Substitutions in a minibinder against a Dyadobacter nucleotidyltransferase

Target nucleotidyltransferase, possibly a single domain: MKWLENYRAEIESLCSTYKVKTLYAFGSVLTANFTDESDIDLIVDFFDMEVEEYADNYFNFKFALQDLFGRQVDLLEERAKMNPLVRELVNLQKQPVLNHSILP

Starting binder, 88 residues: DDVKERLRRLARFFRILFYLFGQDNDDRDAFEVFARRLRRANNGDVSEEELEELERALAKLARRFEKEYPNNGDDLDELLDEFIRAFR

The target offers a helical surface with a nonpolar patch (V51, Y54, A55, Y58, F59, F63) bordered by charged E52, D56 and K62. Beside it, a strand carrying L76 and E77 leads into a loop. The binder covers this site with its first two helices and the loop between them. Every structure and outcome here is a model's prediction, and none was measured.

Each variant is built on and compared with the incumbent, initially the starting binder. Substituted residues always belong to the binder, and the partners they touch belong to the target.

Variant 1. F18Y, Y19T and A35V alter the nonpolar center. F18 lies against target Y54, A55, Y58 and F59, Y19 against V51, and A35 against F59 and F63. Predicted affinity falls sharply. The complex is too uncertain to read contacts from. Threonine may cover V51 poorly, or branched valine may crowd the phenylalanines, but no single substitution can be blamed.

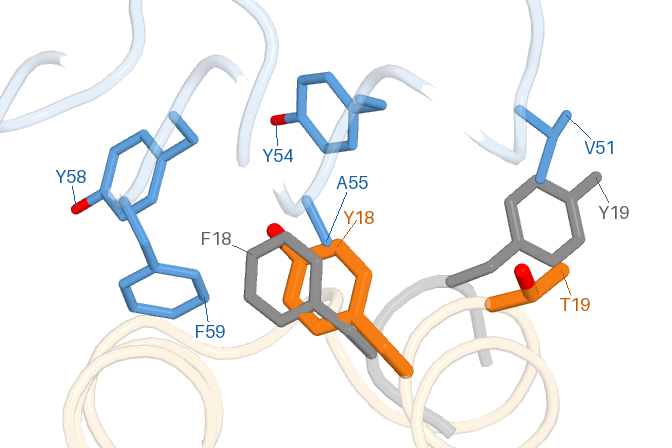
F18Y and Y19T overlaid on the earlier pose near V51, Y54 and F59, with old side chains gray, new ones orange and target residues blue. Dashes in these pictures mark polar contacts in a single prediction; a bond that most other predictions lack is treated as absent in the text.

Variant 2. R15Y, N25H and E32D change three polar residues. R15 forms a salt bridge with target D56, N25 hydrogen-bonds to the backbone of E77 and K81, and E32 pairs with K62 while lying along F59 and F63. The calculation strongly disfavors the set and finds no reliable placement. Aspartate keeps the charge at 32 but may lack the reach, and both new rings could disturb local geometry.

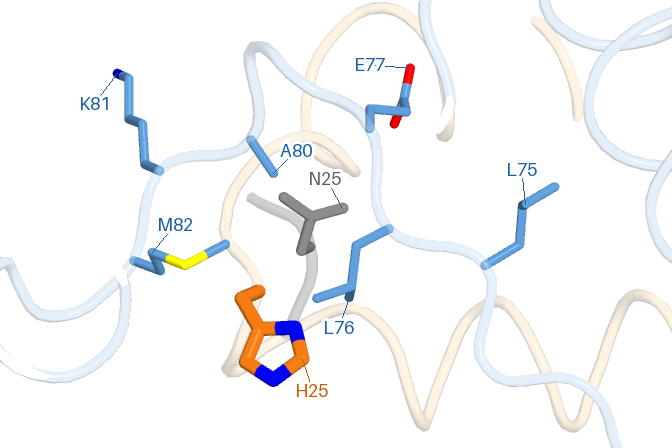
N25H near target L76, E77 and K81.

Variant 3. R15S, Q23G and R28S shorten three side chains. R15 touches target E52, A55 and D56, Q23 bonds backbone to backbone with K81, and R28 engages Y54, Y58 and E77. Predicted affinity is essentially unchanged, so the incumbent stays. S15 hydrogen-bonds to the backbone of V51, E52, Y54 and A55, and binder R12, F14 and I16 gain contacts nearby. However, S28 reaches nothing, G23 only grazes E77 and A80, and binder N25 loses bonds to E77 and K81. Gains and losses plausibly cancel.

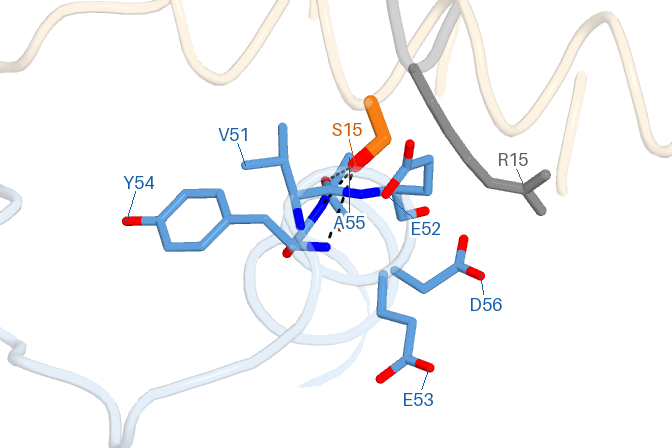
R15S beside target V51 through D56.

Variant 4. F18H, N25Q, F31K and A35D are combined. F18, F31 and A35 all contact target F59, while N25 bonds to the backbone of E77 and K81. The modelled interface deteriorates severely, leaving no dependable structure. Polar and charged groups are costly to strip of water, which probably makes them poor partners for this aromatic patch.

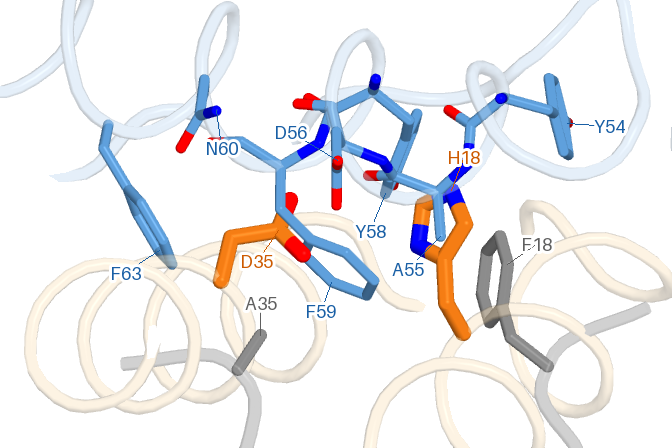
F18H and A35D overlaid on the earlier pose near target Y58, F59 and F63.

Variant 5. The substitutions are F14L, Y19F and D29N. F14 rests against target F59, Y19 touches V51, and D29 has no regular partner. This variant underperforms in silico. L14 loses F59, F19 keeps V51, and N29 just brushes K62. The lost aromatic contact is a likely cost, although the missing hydroxyl at 19 may also matter.

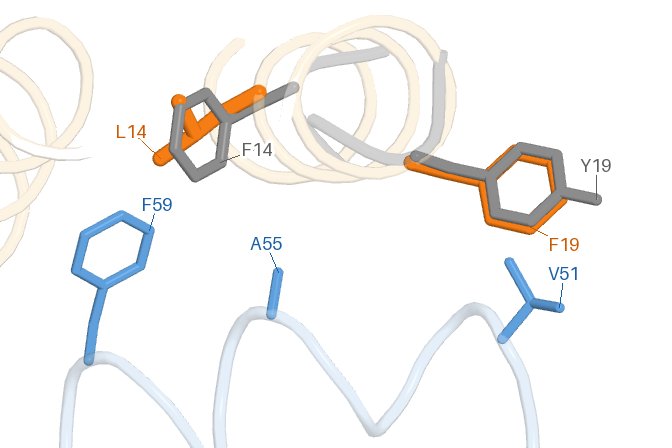
Y19F and F14L near target V51, A55 and F59.

Variant 6. F14A and R15A trim helix 1 where it meets target F59 and D56. D24H and N25H replace residues that contact K81. The combination is predicted to weaken binding greatly, and its position on the target is unresolved. Alanine offers neither a ring at 14 nor a hydrogen-bonding side chain at 15, though the histidines could share responsibility.

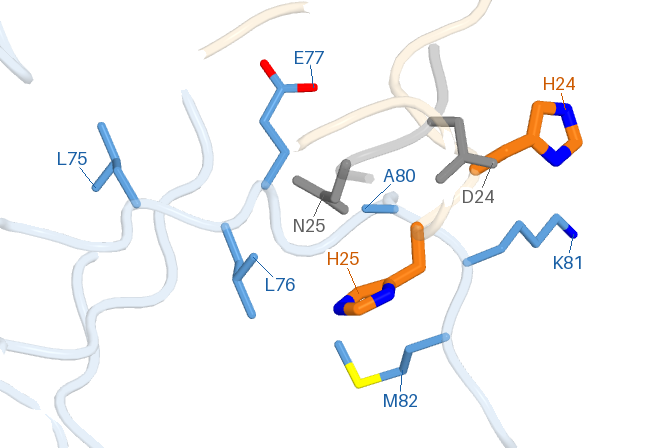
N25H and D24H near target E77, A80 and K81.

Variant 7. R28S, D29E and E32H all fall in helix 2. R28 and E32 form salt bridges with target E77 and K62 respectively, while D29 is unengaged. Predicted affinity drops steeply, and no trustworthy complex emerges. R28S was tolerated alongside other changes in variant 3, so suspicion falls on losing the glutamate at 32, or on giving up both ion pairs together.

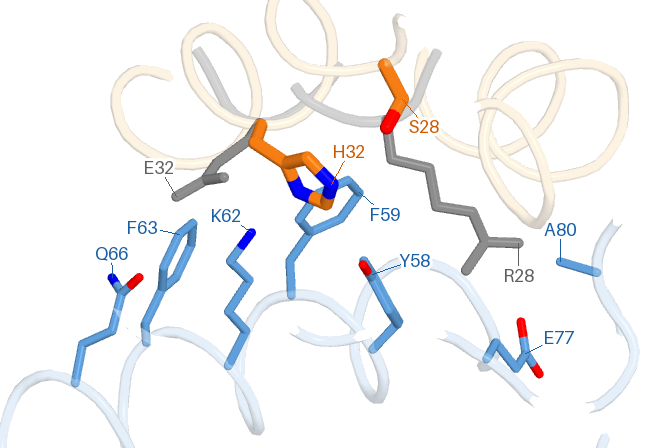
E32H and R28S overlaid on the earlier pose near target F59, K62 and E77.

Variant 8. A11S, R15S and R39Q are applied. A11 makes no lasting contact, R15 pairs with target D56, and R39 lies against F63. The calculation favors this variant, and all three substitutions enter the incumbent. S15 again bonds to the backbone of V51, E52, Y54 and A55, while binder R12 gains E52 and F14 gains A55. S11 remains unengaged and Q39 keeps F63. A small hydroxyl side chain probably lets helix 1 sit closer while satisfying exposed backbone groups, although its effect is not isolated.

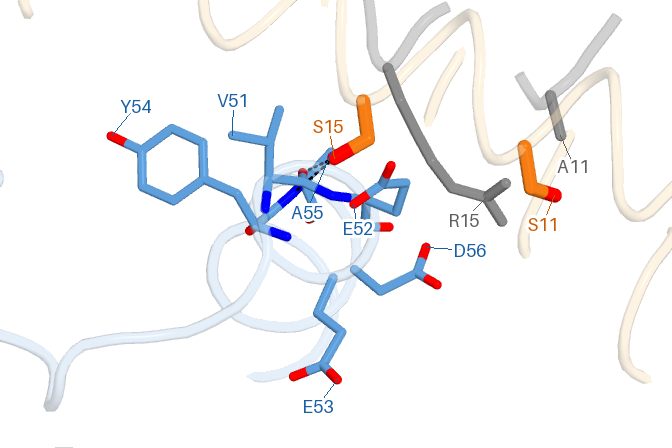
R15S and A11S near target V51, E52 and A55.

Variant 9. Next come R12K, S15L and Q23K. R12 forms a salt bridge with target E52, S15 bonds to the neighboring backbone, and Q23 has its backbone bond to K81. The modelled interface deteriorates markedly. K12 loses E52, L15 touches E52 and A55 without hydrogen bonding, and binder F14 slips off A55. K23 preserves the K81 bond. The damage thus appears to lie along helix 1, where leucine cannot do serine's polar job.

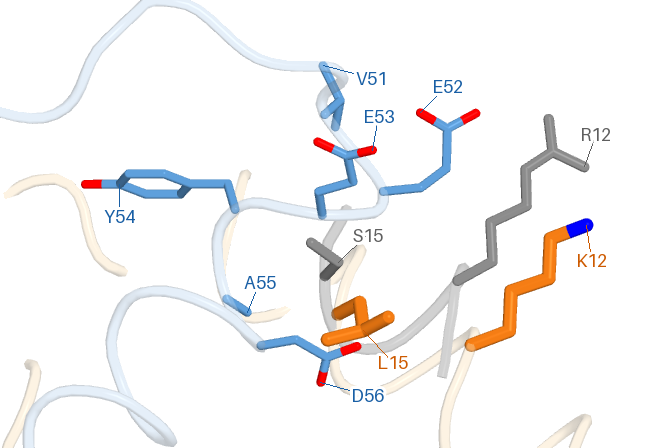
S15L and R12K near target E52 and A55.

Variant 10. S15L is paired with N25I and R36K. S15 bonds to the target backbone around E52, N25 to that of E77, A80 and K81, and R36 rests on F63. The variant underperforms badly in silico, with no credible binding geometry. Two hydrogen-bonding side chains become hydrocarbon, which could leave target backbone groups covered but unsatisfied.

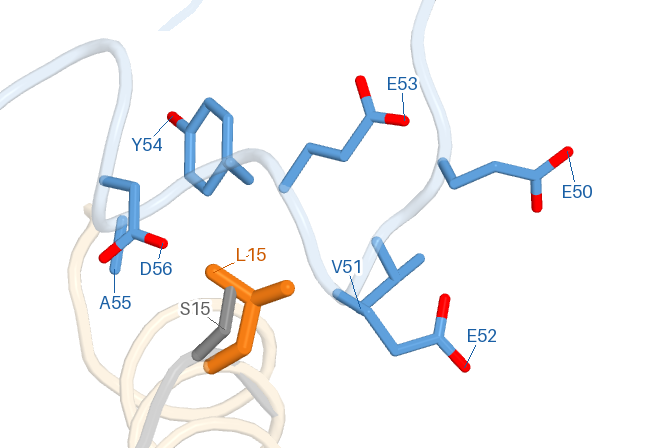
S15L overlaid on the earlier pose beside target E50 through D56.

Variant 11. Q23Y, R28P, D29R and R36G span the loop and helix 2. Q23 bonds to target K81, R28 engages Y54, Y58 and E77, D29 skims K62, and R36 covers F63. Predicted affinity falls a long way. Y23 meets R79 and A80, and binder Q39 gains a bond to N60. But P28 and R29 have no partners, G36 scarcely reaches F63, and binder N25 loses L76, E77 and A80. Proline and glycine both tend to destabilize helices, which may compound these losses.

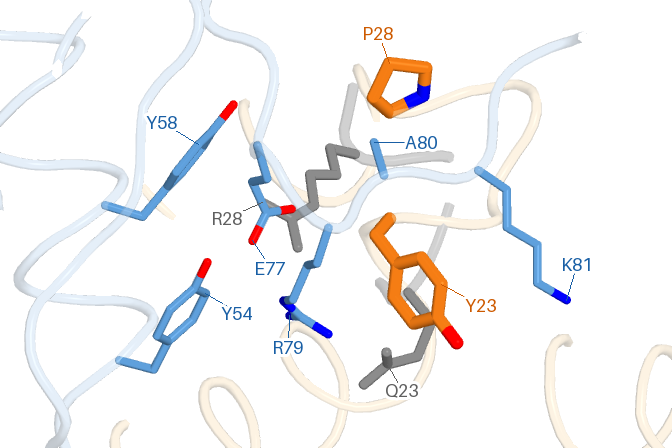
Q23Y and R28P near target Y54, E77, R79 and A80.

Variant 12. F14L, Y19F and Q39N are chemically conservative. F14 touches target A55 and F59, Y19 touches V51 and Y54, and Q39 touches F63. The set is heavily disfavored by the calculation, which cannot place the binder with confidence. F14L with Y19F also lost ground in variant 5. The shorter asparagine may add to the cost, but there are no contacts to confirm this.

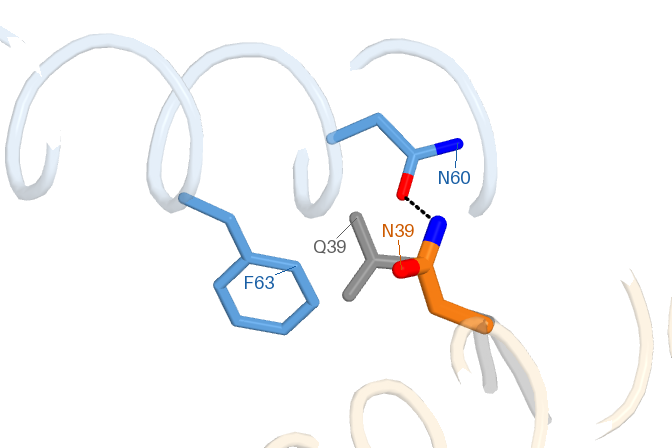
Q39N near target N60 and F63.

Variant 13. R12Q, S15D, R28K and F31W are introduced together. R12 pairs with target E52, S15 bonds to the adjacent backbone, R28 pairs with E77, and F31 touches F59. These changes are predicted to weaken binding substantially, and the docking is uncertain. Removing a positive charge and adding a negative one beside target E52 and D56 is probably unfavorable, and tryptophan may be too bulky.

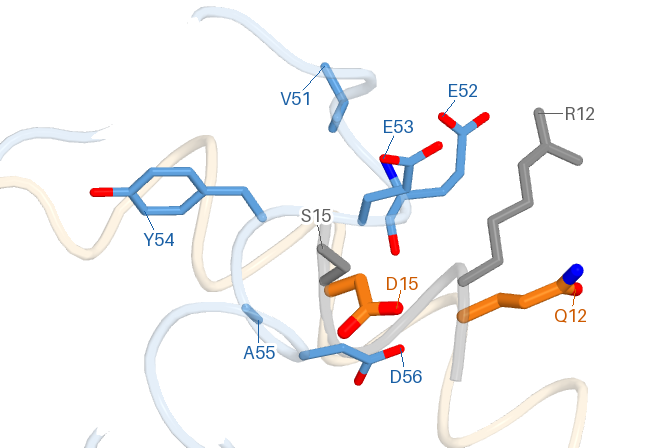
S15D and R12Q near target E52 and D56.

Variant 14. The substitutions are I16K, F18Y, Q23A and N42K. I16 grazes target V51, F18 lies among Y54, A55, Y58 and F59, Q23 bonds to K81, and N42 has no partner. This variant outperforms in silico and becomes the incumbent, with all four changes. Y18 keeps the ring contacts and adds a hydrogen bond to E77. K16 lies against V51, A23 meets A80, and K42 forms a salt bridge with D56. Binder Y19 gains R79 and Q39 bonds to N60, while N25 gives up L76, E77 and A80. New polar partners around an intact nonpolar center probably explain the gain. The tyrosine evidently could not offset the other changes in variant 1, or depends on its new surroundings.

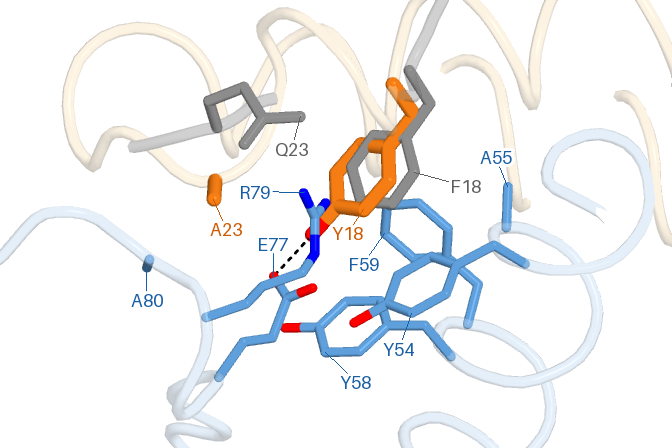
F18Y and Q23A near target Y54, F59, E77 and A80.

Variant 15. Y18F removes the hydroxyl that bonds to target E77. A62R and D75E change residues in binder helices 3 and 4, away from the interface. Predicted affinity falls. F18 retains Y54, A55, Y58 and F59 but loses E77, and the other two still touch nothing. The missing hydrogen bond is the simplest explanation.

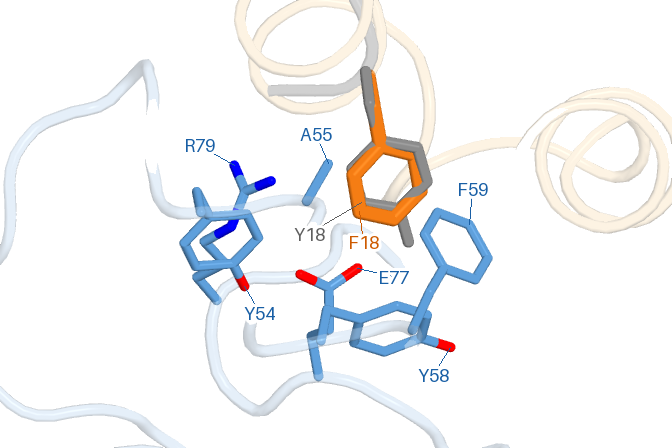
Y18F near target Y54, F59 and E77.

Variant 16. Y18F is joined by R12K, R28A and E66M. Y18 bonds to target E77, R12 touches E52, and binder E66 is outside the interface. R28 now pairs with D74 and bonds to the L75 backbone, close to the like charge of K62. The modelled interface deteriorates. K12 keeps E52, M66 stays unengaged, F18 touches E77 without bonding, and A28 loses its partners. Lost polar contacts at 18 and 28 could both contribute.

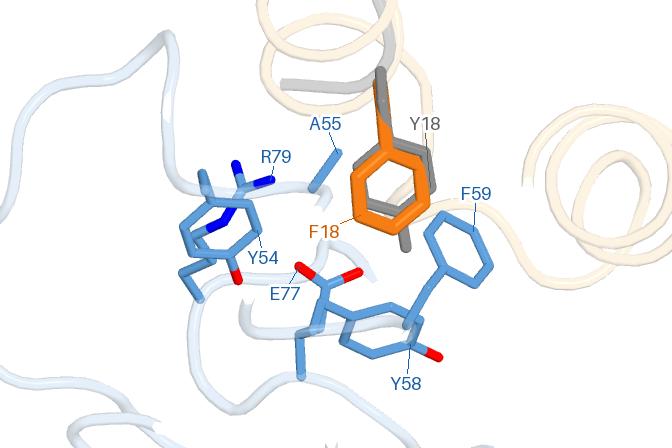
Y18F beside target Y58, E77 and R79.

Variant 17. R12K and Y18F recur with I84E. R12 touches target E52, Y18 bonds to E77, and I84 in helix 4 makes no target contact. The calculation disfavors the combination. K12 holds E52 and E84 stays clear of the target, while F18 loses E77. This again points to the hydroxyl, though a new charge at 84 might affect the binder's fold.

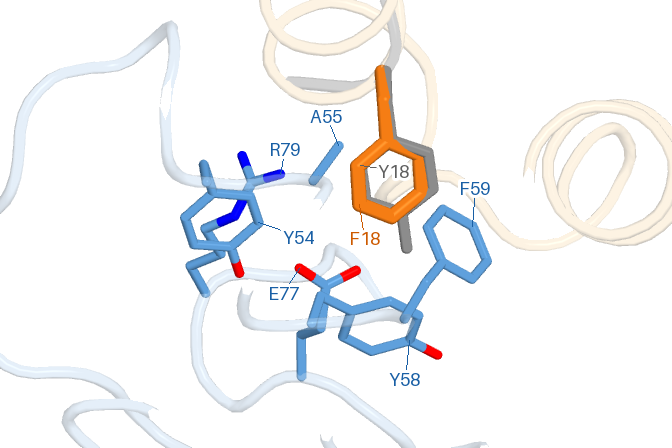
Y18F near target Y54, A55 and E77.

Variant 18. The variant carries S15D, Y18N, F31Y and Q39Y. S15 bonds to the target backbone, Y18 spans the aromatic patch and E77, F31 lightly touches F59, and Q39 engages N60 and F63. It is predicted to weaken binding drastically, and no arrangement is convincing. Asparagine cannot fill the space of the central ring, and aspartate again faces an acidic surface, so either could be responsible.

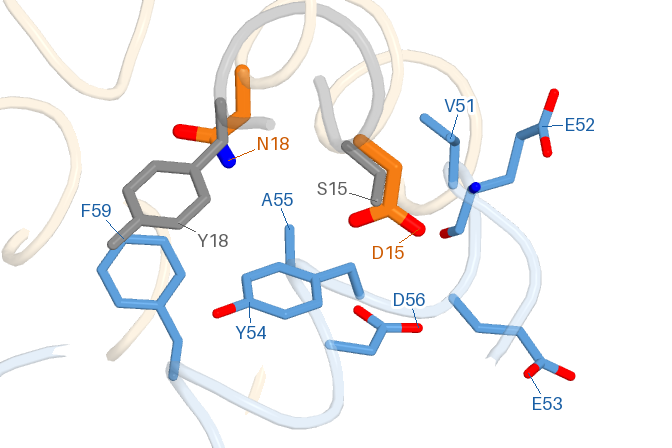
S15D and Y18N near target E52, Y54, D56 and F59.

Variant 19. K16I, Y18F, R28A and A35G are combined. K16 touches target V51, Y18 bonds to E77, R28 engages D74 and L75, and A35 sits against F59 and F63. The variant underperforms by a wide margin in silico. I16 keeps V51, but F18 loses E77, A28 touches nothing, and G35 makes only faint contact with the rings. The drop exceeds that of variant 16, which shares Y18F and R28A, suggesting that the alanine at 35 helps both packing and helix stability. K16I may also contribute.

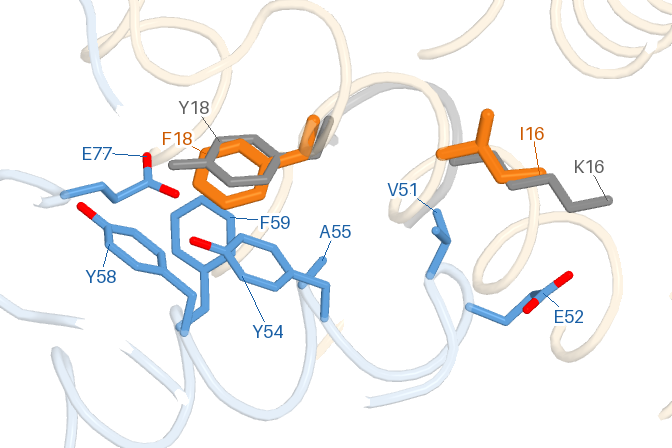
Y18F and K16I near target V51, Y54 and E77.

The best design overall is variant 14, carrying A11S, R15S, I16K, F18Y, Q23A, R39Q and N42K. The calculation favors it strongly over the starting binder and models its interface with confidence.

Final binder: DDVKERLRRLSRFFSKLYYLFGADNDDRDAFEVFARRLQRAKNGDVSEEELEELERALAKLARRFEKEYPNNGDDLDELLDEFIRAFR

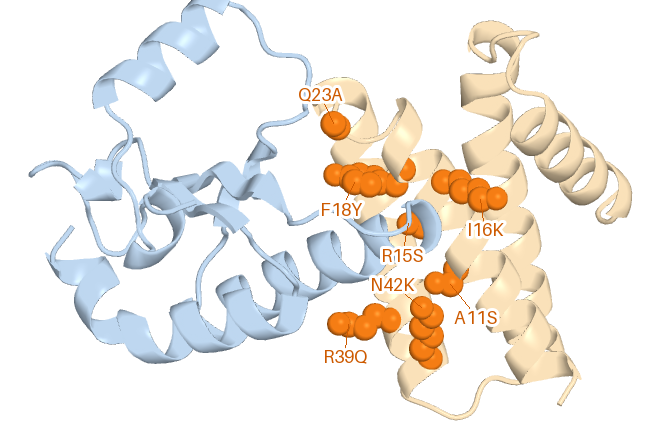
The final complex, with the target pale blue, the binder pale orange and side chains that differ from the start as orange spheres.

The predictions favor a binder that covers the target's nonpolar patch closely and bonds to its polar rim. At the center, they prefer aromatic F14 and Y19 and a small alanine at 35 against target F59 and F63. Tyrosine is preferred at 18, where its ring meets Y54, Y58 and F59 and its hydroxyl reaches E77. Binder position 15 suits serine, which bonds to the target backbone from V51 to A55.

Around the rim, the favored design places binder R12 by target E52, K16 on V51, A23 by A80, R28 by D74, E32 by K62, R36 on F63, Q39 by N60 and K42 by D56. These assignments are less certain, since every substitution came with others. The predictions argue against leucine or aspartate at 15, loss of the ring or hydroxyl at 18, charged groups against F59, replacing the glutamate at 32, and proline or glycine in the contacting part of helix 2.